# Nanobody design against ribosomal protein L29

The target is 50S ribosomal protein L29 from Candidatus Gottesmanbacteria.

Target sequence: MKKNEKKSLLEKSIPQLQKLEGDLNREIEVLRVKRFTEQNKNTRSIGVLRNKRAVIGSMIRQKELGGAV

Starting nanobody, numbered sequentially along the chain: QVQLQESGGGLVQAGGSLRLSCAASGRAPFLDAMGWFRQAPGKEREFVAAVELSDGTTYYADSVKGRFTISRDNAKNTVFLQMNSLKPEDTAVYYCAGMYGDDDLYNEDYYAYWGKGTQVTVSS

All structures and outcomes here are computed predictions, and nothing has been measured in a lab.

## The loop contacts around target K2, E27 and R44

The first variant, G101V+D102A+D109E in the binder's CDR3, is expected to hurt badly. Binder D102 starts with a salt bridge to target K2, which alanine cannot make. G101 only grazes target V48, and D109 grazes target K41 and N42. The variant has no reliable modelled pose, so the lost charge and a less flexible loop are only possible causes.

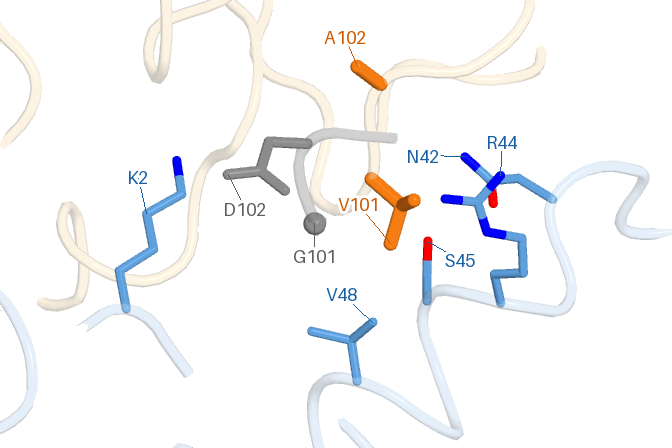
G101V+D102A near target K2, R44 and V48, with old side chains in gray, new ones in orange and target residues in blue. Each close-up shows one of several predicted models, with close polar atoms joined by dashes; the text counts only contacts that most of the models share.

R27N+F30V+Y113W is also expected to hurt a great deal. In the starting binder, R27 pairs with target D23, F30 rests against target L20, D23 and L24, and Y113 hydrogen bonds to target E27 while touching target L31. The mutations remove a charge, shrink a hydrophobic side chain and take away a hydroxyl. No convincing pose remains to show which matters most.

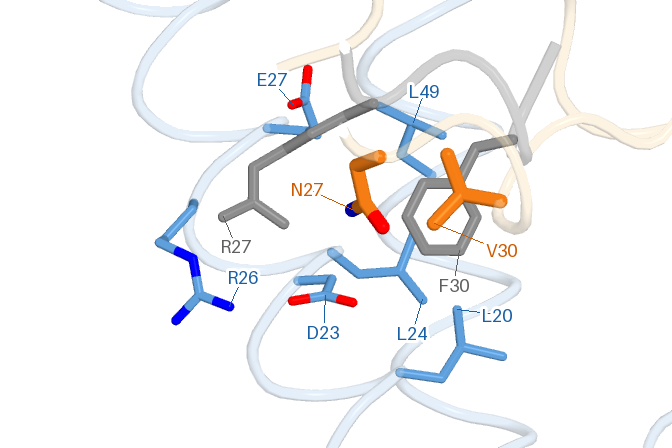
F30V+R27N beside target L20, D23, L24 and R26.

With S54T+Y100N+D104W, the prediction is again that the mutations hurt severely. Binder Y100 lies against target E27, L31, S45, V48 and L49 and hydrogen bonds to E27, a spread that asparagine is probably too small to cover. Tryptophan also cannot replace D104's salt bridge to target R44, while S54 has only a glancing contact with target K2. The variant's placement is uncertain, and the starting design remains the running best.

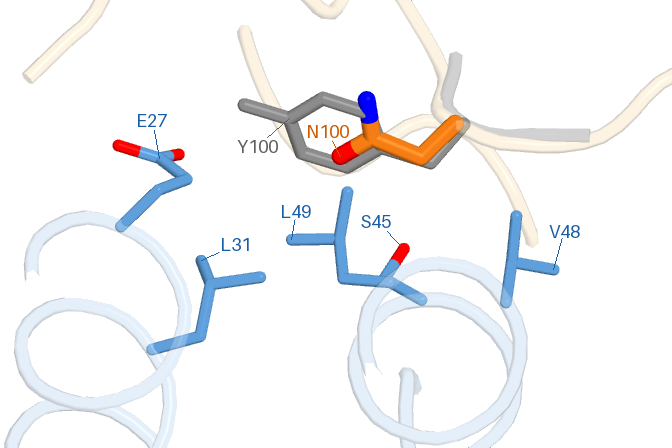
Y100N laid onto the earlier design's pose, with target E27, L31, S45, V48 and L49.

## The leucine patch and the region around target N42

P29F+D109E+Y110D is expected to help and becomes the running best. Binder P29 has no consistent contact, whereas F29 reaches target L9 and L20. Its neighbor F30 gives up target D23 and gains target K52 and I56. Two adjacent phenylalanines now cover a largely hydrophobic patch, a plausible source of the gain.

In CDR3, Y110D trades a hydrogen bond and packing with target R44 for a backbone hydrogen bond to target N42. Binder D103 now lies against R44, and E109 only brushes N42. An extra acid may suit the nearby arginine, but the three mutations share the credit.

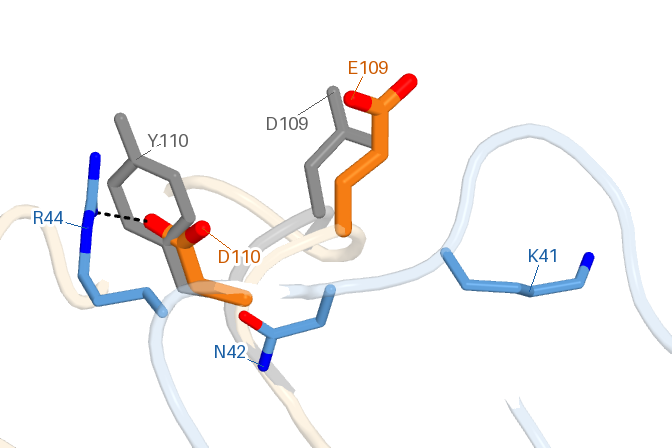
Y110D+D109E near target K41, N42 and R44.

F30W+Y100H+E109H is expected to hurt. Binder W30 keeps the phenylalanine's partners and adds target L9 and a hydrogen bond to the backbone of target L20, while F29 gains target K12. Binder H100, however, holds only target S45, V48 and L49, losing L31 and the hydrogen bond to E27. H109 is as peripheral as the glutamate was. The extra CDR1 contacts apparently fail to make up for what position 100 loses.

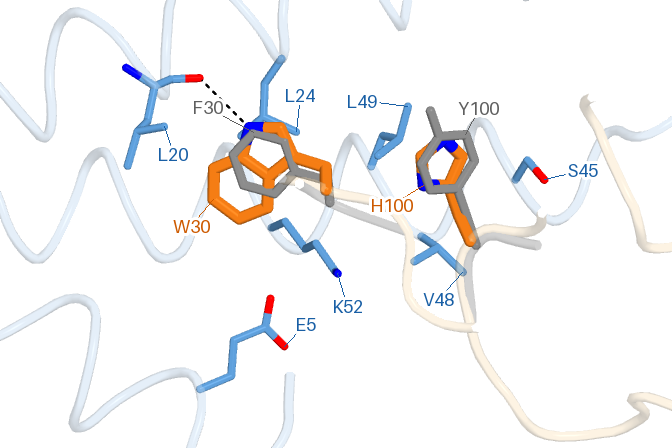
F30W+Y100H with target L20, L24, S45, V48, L49 and K52.

Conservative as it looks, F30M+Y113F is expected to hurt greatly. Methionine replaces the binder's rigid ring against target L20, L24, K52 and I56 with a flexible chain. F113 lacks the hydroxyl that lets tyrosine bond to target E27. Either loss could matter, and there is no trustworthy pose to separate them.

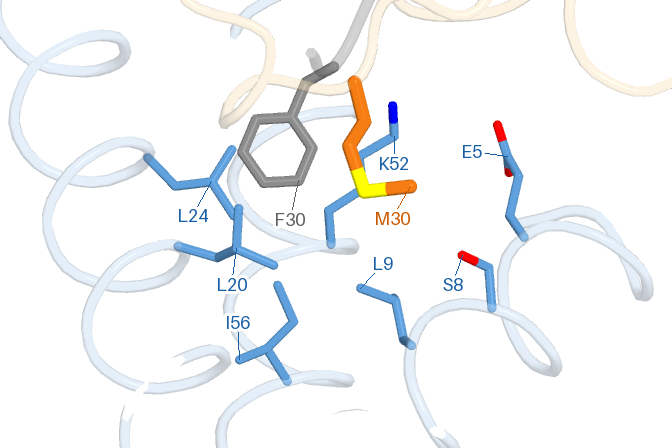
F30M among target L20, L24, K52 and I56.

## The CDR3 tyrosines and their acidic neighbors

Y100F+D102N+D103G is expected to hurt by a wide margin. Binder F100 still covers target L31, S45, V48 and L49 but no longer reaches E27. N102 loses the salt bridge to target K2, G103 loses the bridge and packing with target R44, and binder D55 also lets go of K2. Since the ring's hydrophobic contacts survive, the damage probably comes from the polar interactions lost together.

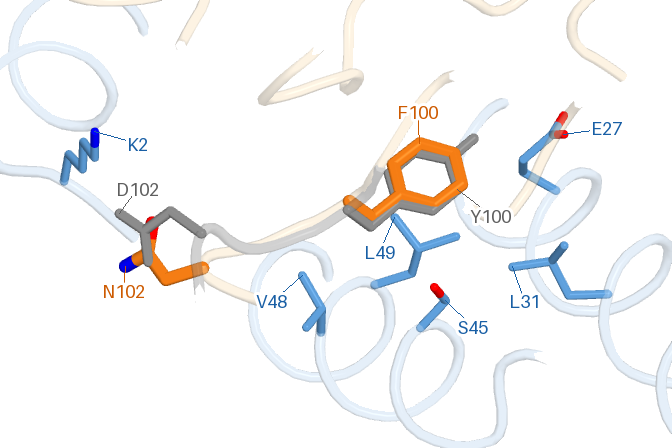
Y100F+D102N with target K2, E27, L31, V48 and L49.

The pair E52D+D110Y is expected to hurt. In CDR2, the shorter D52 keeps the salt bridge to target K2. Restoring the binder's original tyrosine at 110 brings back packing against target R44 but loses the backbone hydrogen bond to target N42. Position 110 is the likelier cause, which suggests that aspartate suits this site better than a ring.

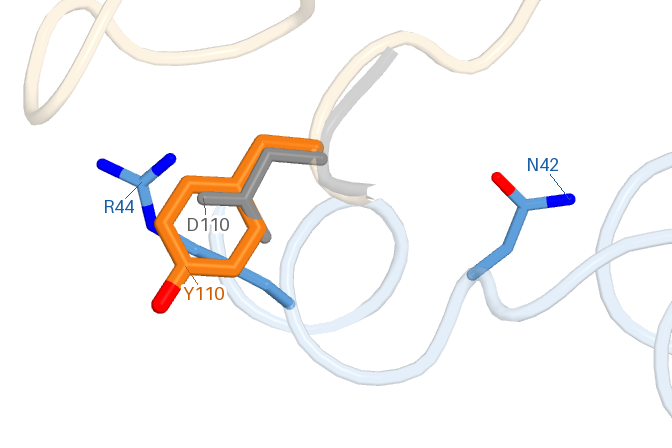
D110Y beside target N42 and R44.

For F30Q+Y100Q+Y113K, the expectation is that the mutations hurt heavily. Three binder rings that cover hydrophobic surface, including target L20, L24, L31 and L49, become flexible polar chains. Lysine could in principle pair with target E27, but no credible pose emerges to support that.

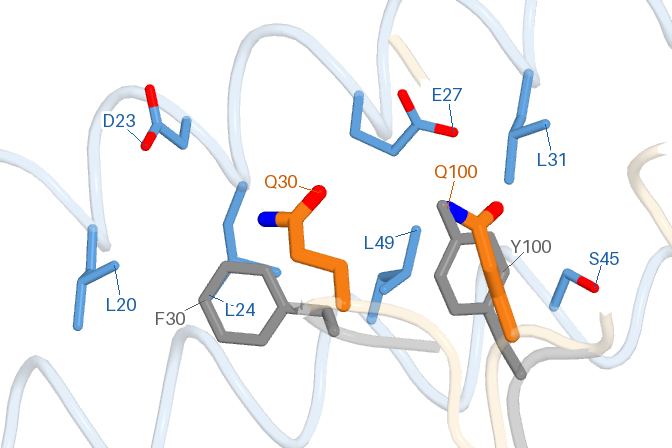
Y100Q+F30Q laid onto the earlier design's pose, with target L20, L24, E27, L31 and L49.

D55L+D110S+Y111R is likewise expected to hurt badly, and its pose is unresolved. Leucine cannot keep binder D55's salt bridge to target K2. In CDR3, D110 has a backbone bond to target N42, which Y111 merely skims. Removing two acids and adding an arginine makes the binder more positive, probably a poor match for target K2 and R44.

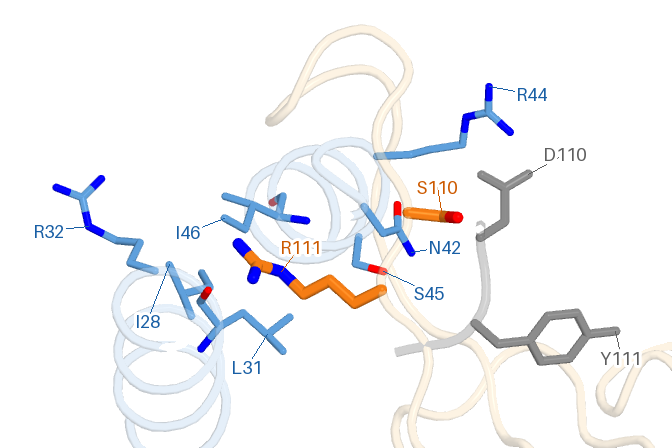
D110S+Y111R laid onto the earlier design's pose, near target R32, N42 and R44.

## CDR1 and the base of CDR3

R27W+D32N+Y111F is expected to hurt considerably. Binder R27 sits against target D23 and the like-charged R26, whereas W27 hydrogen bonds to D23 and touches target L24 and E27. N32 replaces a salt bridge to target K52, and an awkward approach to the acidic target E5, with hydrogen bonds to both. F111 stays marginal at target N42.

These look like reasonable local trades. Elsewhere, though, binder D55 loses its bridge to target K2, Y100 loses target S45, and D103 stops packing against target R44. The cost may lie in those wider changes and the missing K52 charge pair.

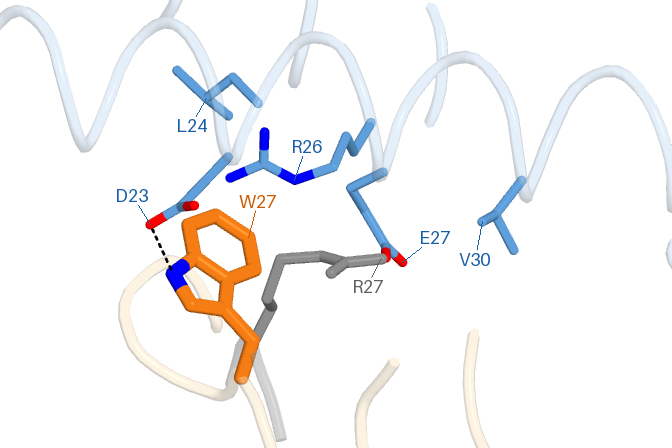
R27W near target D23, L24, R26 and E27.

Next, Y100V+Y111Q is expected to hurt sharply and yields no dependable pose. Valine is hydrophobic, but it has neither the reach of binder Y100 across target L31, V48 and L49 nor its hydroxyl for target E27. Y111 has little direct contact, although it might support the loop's shape.

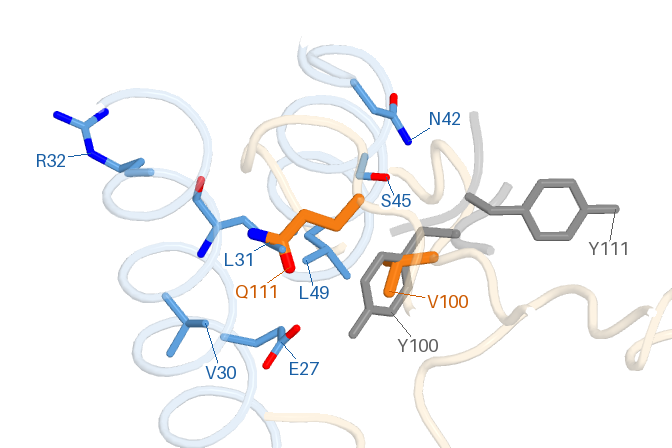
Y100V+Y111Q laid onto the earlier design's pose, with target E27, L31, N42 and L49.

S54P+Y111I+A112L is expected to hurt a lot. Binder P54 touches target K2 but loses the serine's backbone hydrogen bond to target N4. L112 similarly gains target L31 and loses a backbone bond to target K34, while I111 makes no lasting contact. Binder D103 and D110 also lose their interactions with target R44 and N42, respectively. The new packing seems a poor exchange for so many polar contacts.

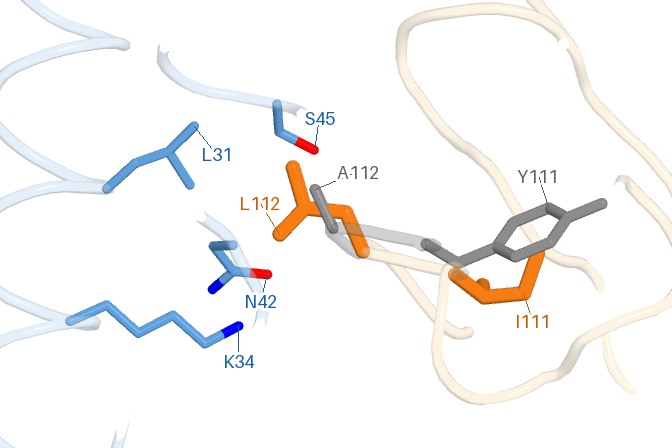
A112L+Y111I near target L31, K34 and N42.

R27W+G101Y+Y113H is expected to hurt, though less drastically. Binder W27 again lies against target D23, L24 and E27, and Y101 reaches target R44 and V48 where glycine had almost no contact. H113 keeps the hydrogen bond to target E27 but loses L31. Meanwhile, binder E52 and D55 both lose their bridges to target K2, and Y100 loses target S45. The added bulk may shift the binder away from contacts it already has.

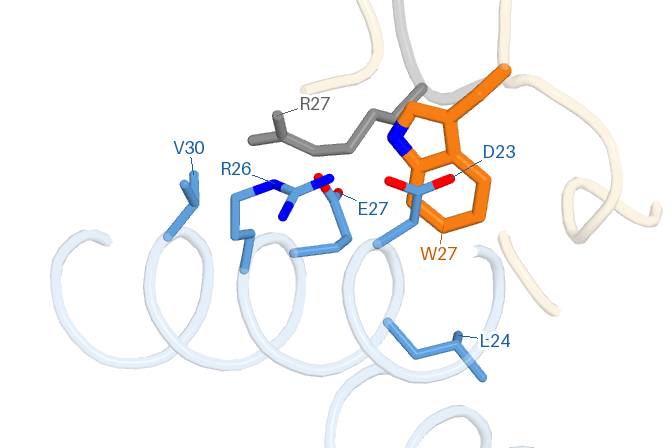
R27W against target D23, L24 and E27, with R26 and V30 nearby.

## The charged contacts at target K2, E5 and R44

E52D+L105Y is expected to make no real difference, so the running best is unchanged. Binder D52 preserves the bridge to target K2, and neither side chain at 105 steadily contacts the target. Binder D102 goes from a salt bridge with K2 to simple packing, and D103 stops packing against target R44. Either acid seems workable at position 52.

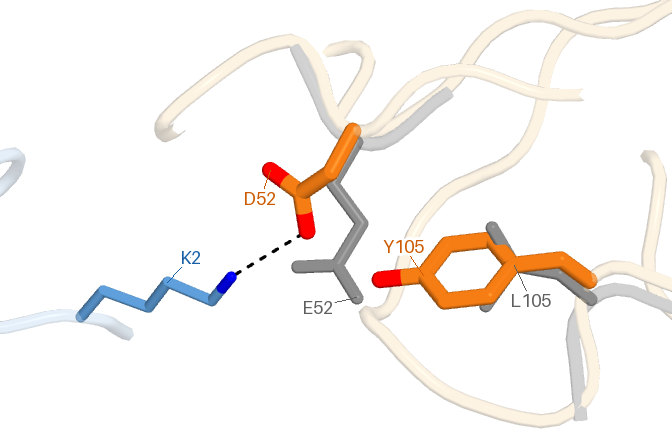
E52D+L105Y, with target K2.

A28T+E52D is expected to help, and both mutations are carried into the running best. Binder position 28 has no stable target contact before or after, and D52 keeps the bridge to target K2. Packing against target R44 passes from binder D103 to D110. These contacts do not clearly explain the gain. E52D has now appeared in variants with worse, unchanged and better predictions, so it cannot take the credit alone.

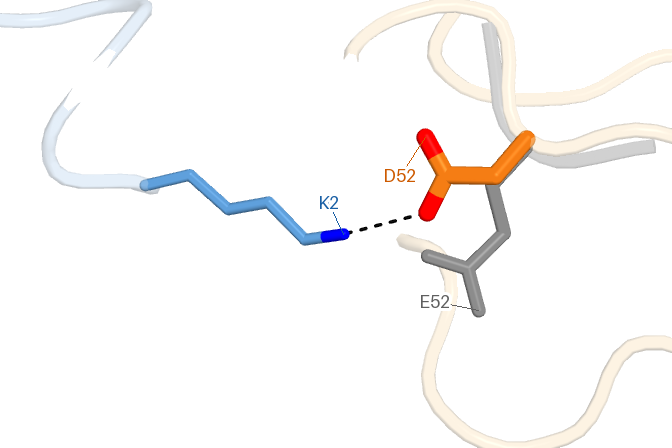
E52D beside target K2.

D32R+D104R+Y113R is expected to hurt. Binder R32 bridges to target E5 but now faces the positive target K52, reversing the aspartate's situation. R113 bridges to target E27 but approaches target K34 and loses L31. R104 presses against target R44, where D104 has no steady contact in the running best.

Binder Y111 gains a backbone bond to target N42 and A112 gains target L31, but Y100 loses target L31, S45 and V48. Three close approaches between positive charges, together with that lost packing, plausibly outweigh the new bridges.

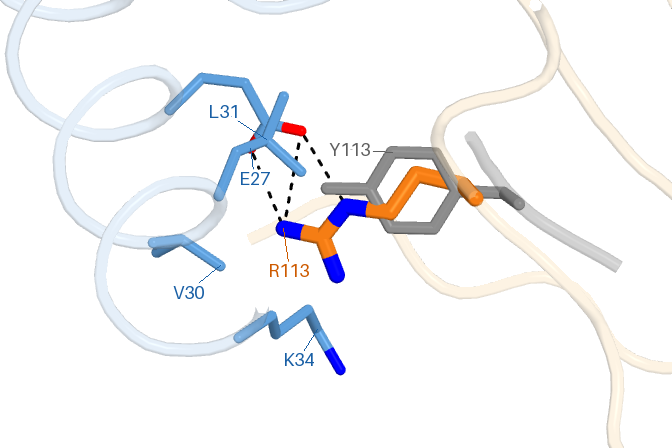
Y113R with target E27, V30, L31 and K34.

## What the predictions favor on L29

The best design overall carries A28T+P29F+E52D+D109E+Y110D. Its predicted interface is far better than the starting one, though the model is only moderately confident in it.

Final sequence: QVQLQESGGGLVQAGGSLRLSCAASGRTFFLDAMGWFRQAPGKEREFVAAVDLSDGTTYYADSVKGRFTISRDNAKNTVFLQMNSLKPEDTAVYYCAGMYGDDDLYNEEDYAYWGKGTQVTVSS

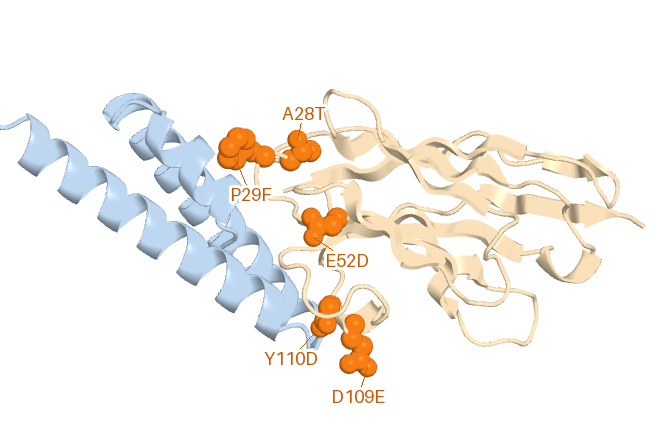
The whole final complex, with the target in pale blue, the binder in pale orange and the side chains that differ from the start as orange spheres.

The predictions favor two aromatic contact areas. In CDR1, binder F29 and F30 cover target L9, L20, L24 and I56, along with K52. In CDR3, binder Y100 and Y113 each hydrogen bond to target E27 and rest against L31, with Y100 extending to target S45, V48 and L49. Tyrosine suits this mixed surface because it supplies both a ring and a hydroxyl. Every variant replacing F30, Y100 or Y113 fares worse, although each also carries other mutations.

Around the rings, the predictions favor acids facing the target's basic residues. In the final model, binder D52, D55 and D102 pair with target K2, D32 with target K52, and D110 with target R44. Binder R27 supplies the opposite charge for target E27. Binder Y111 is worth keeping despite its slight contact, since all variants changing it fare much worse.

The changes to avoid are shrinking the aromatic side chains, stripping the acids, and putting positive charges near target K34, R44 or K52. New contacts also deserve a check across the whole interface, because several variants gain locally, lose salt bridges or hydrogen bonds elsewhere, and end up with a worse prediction.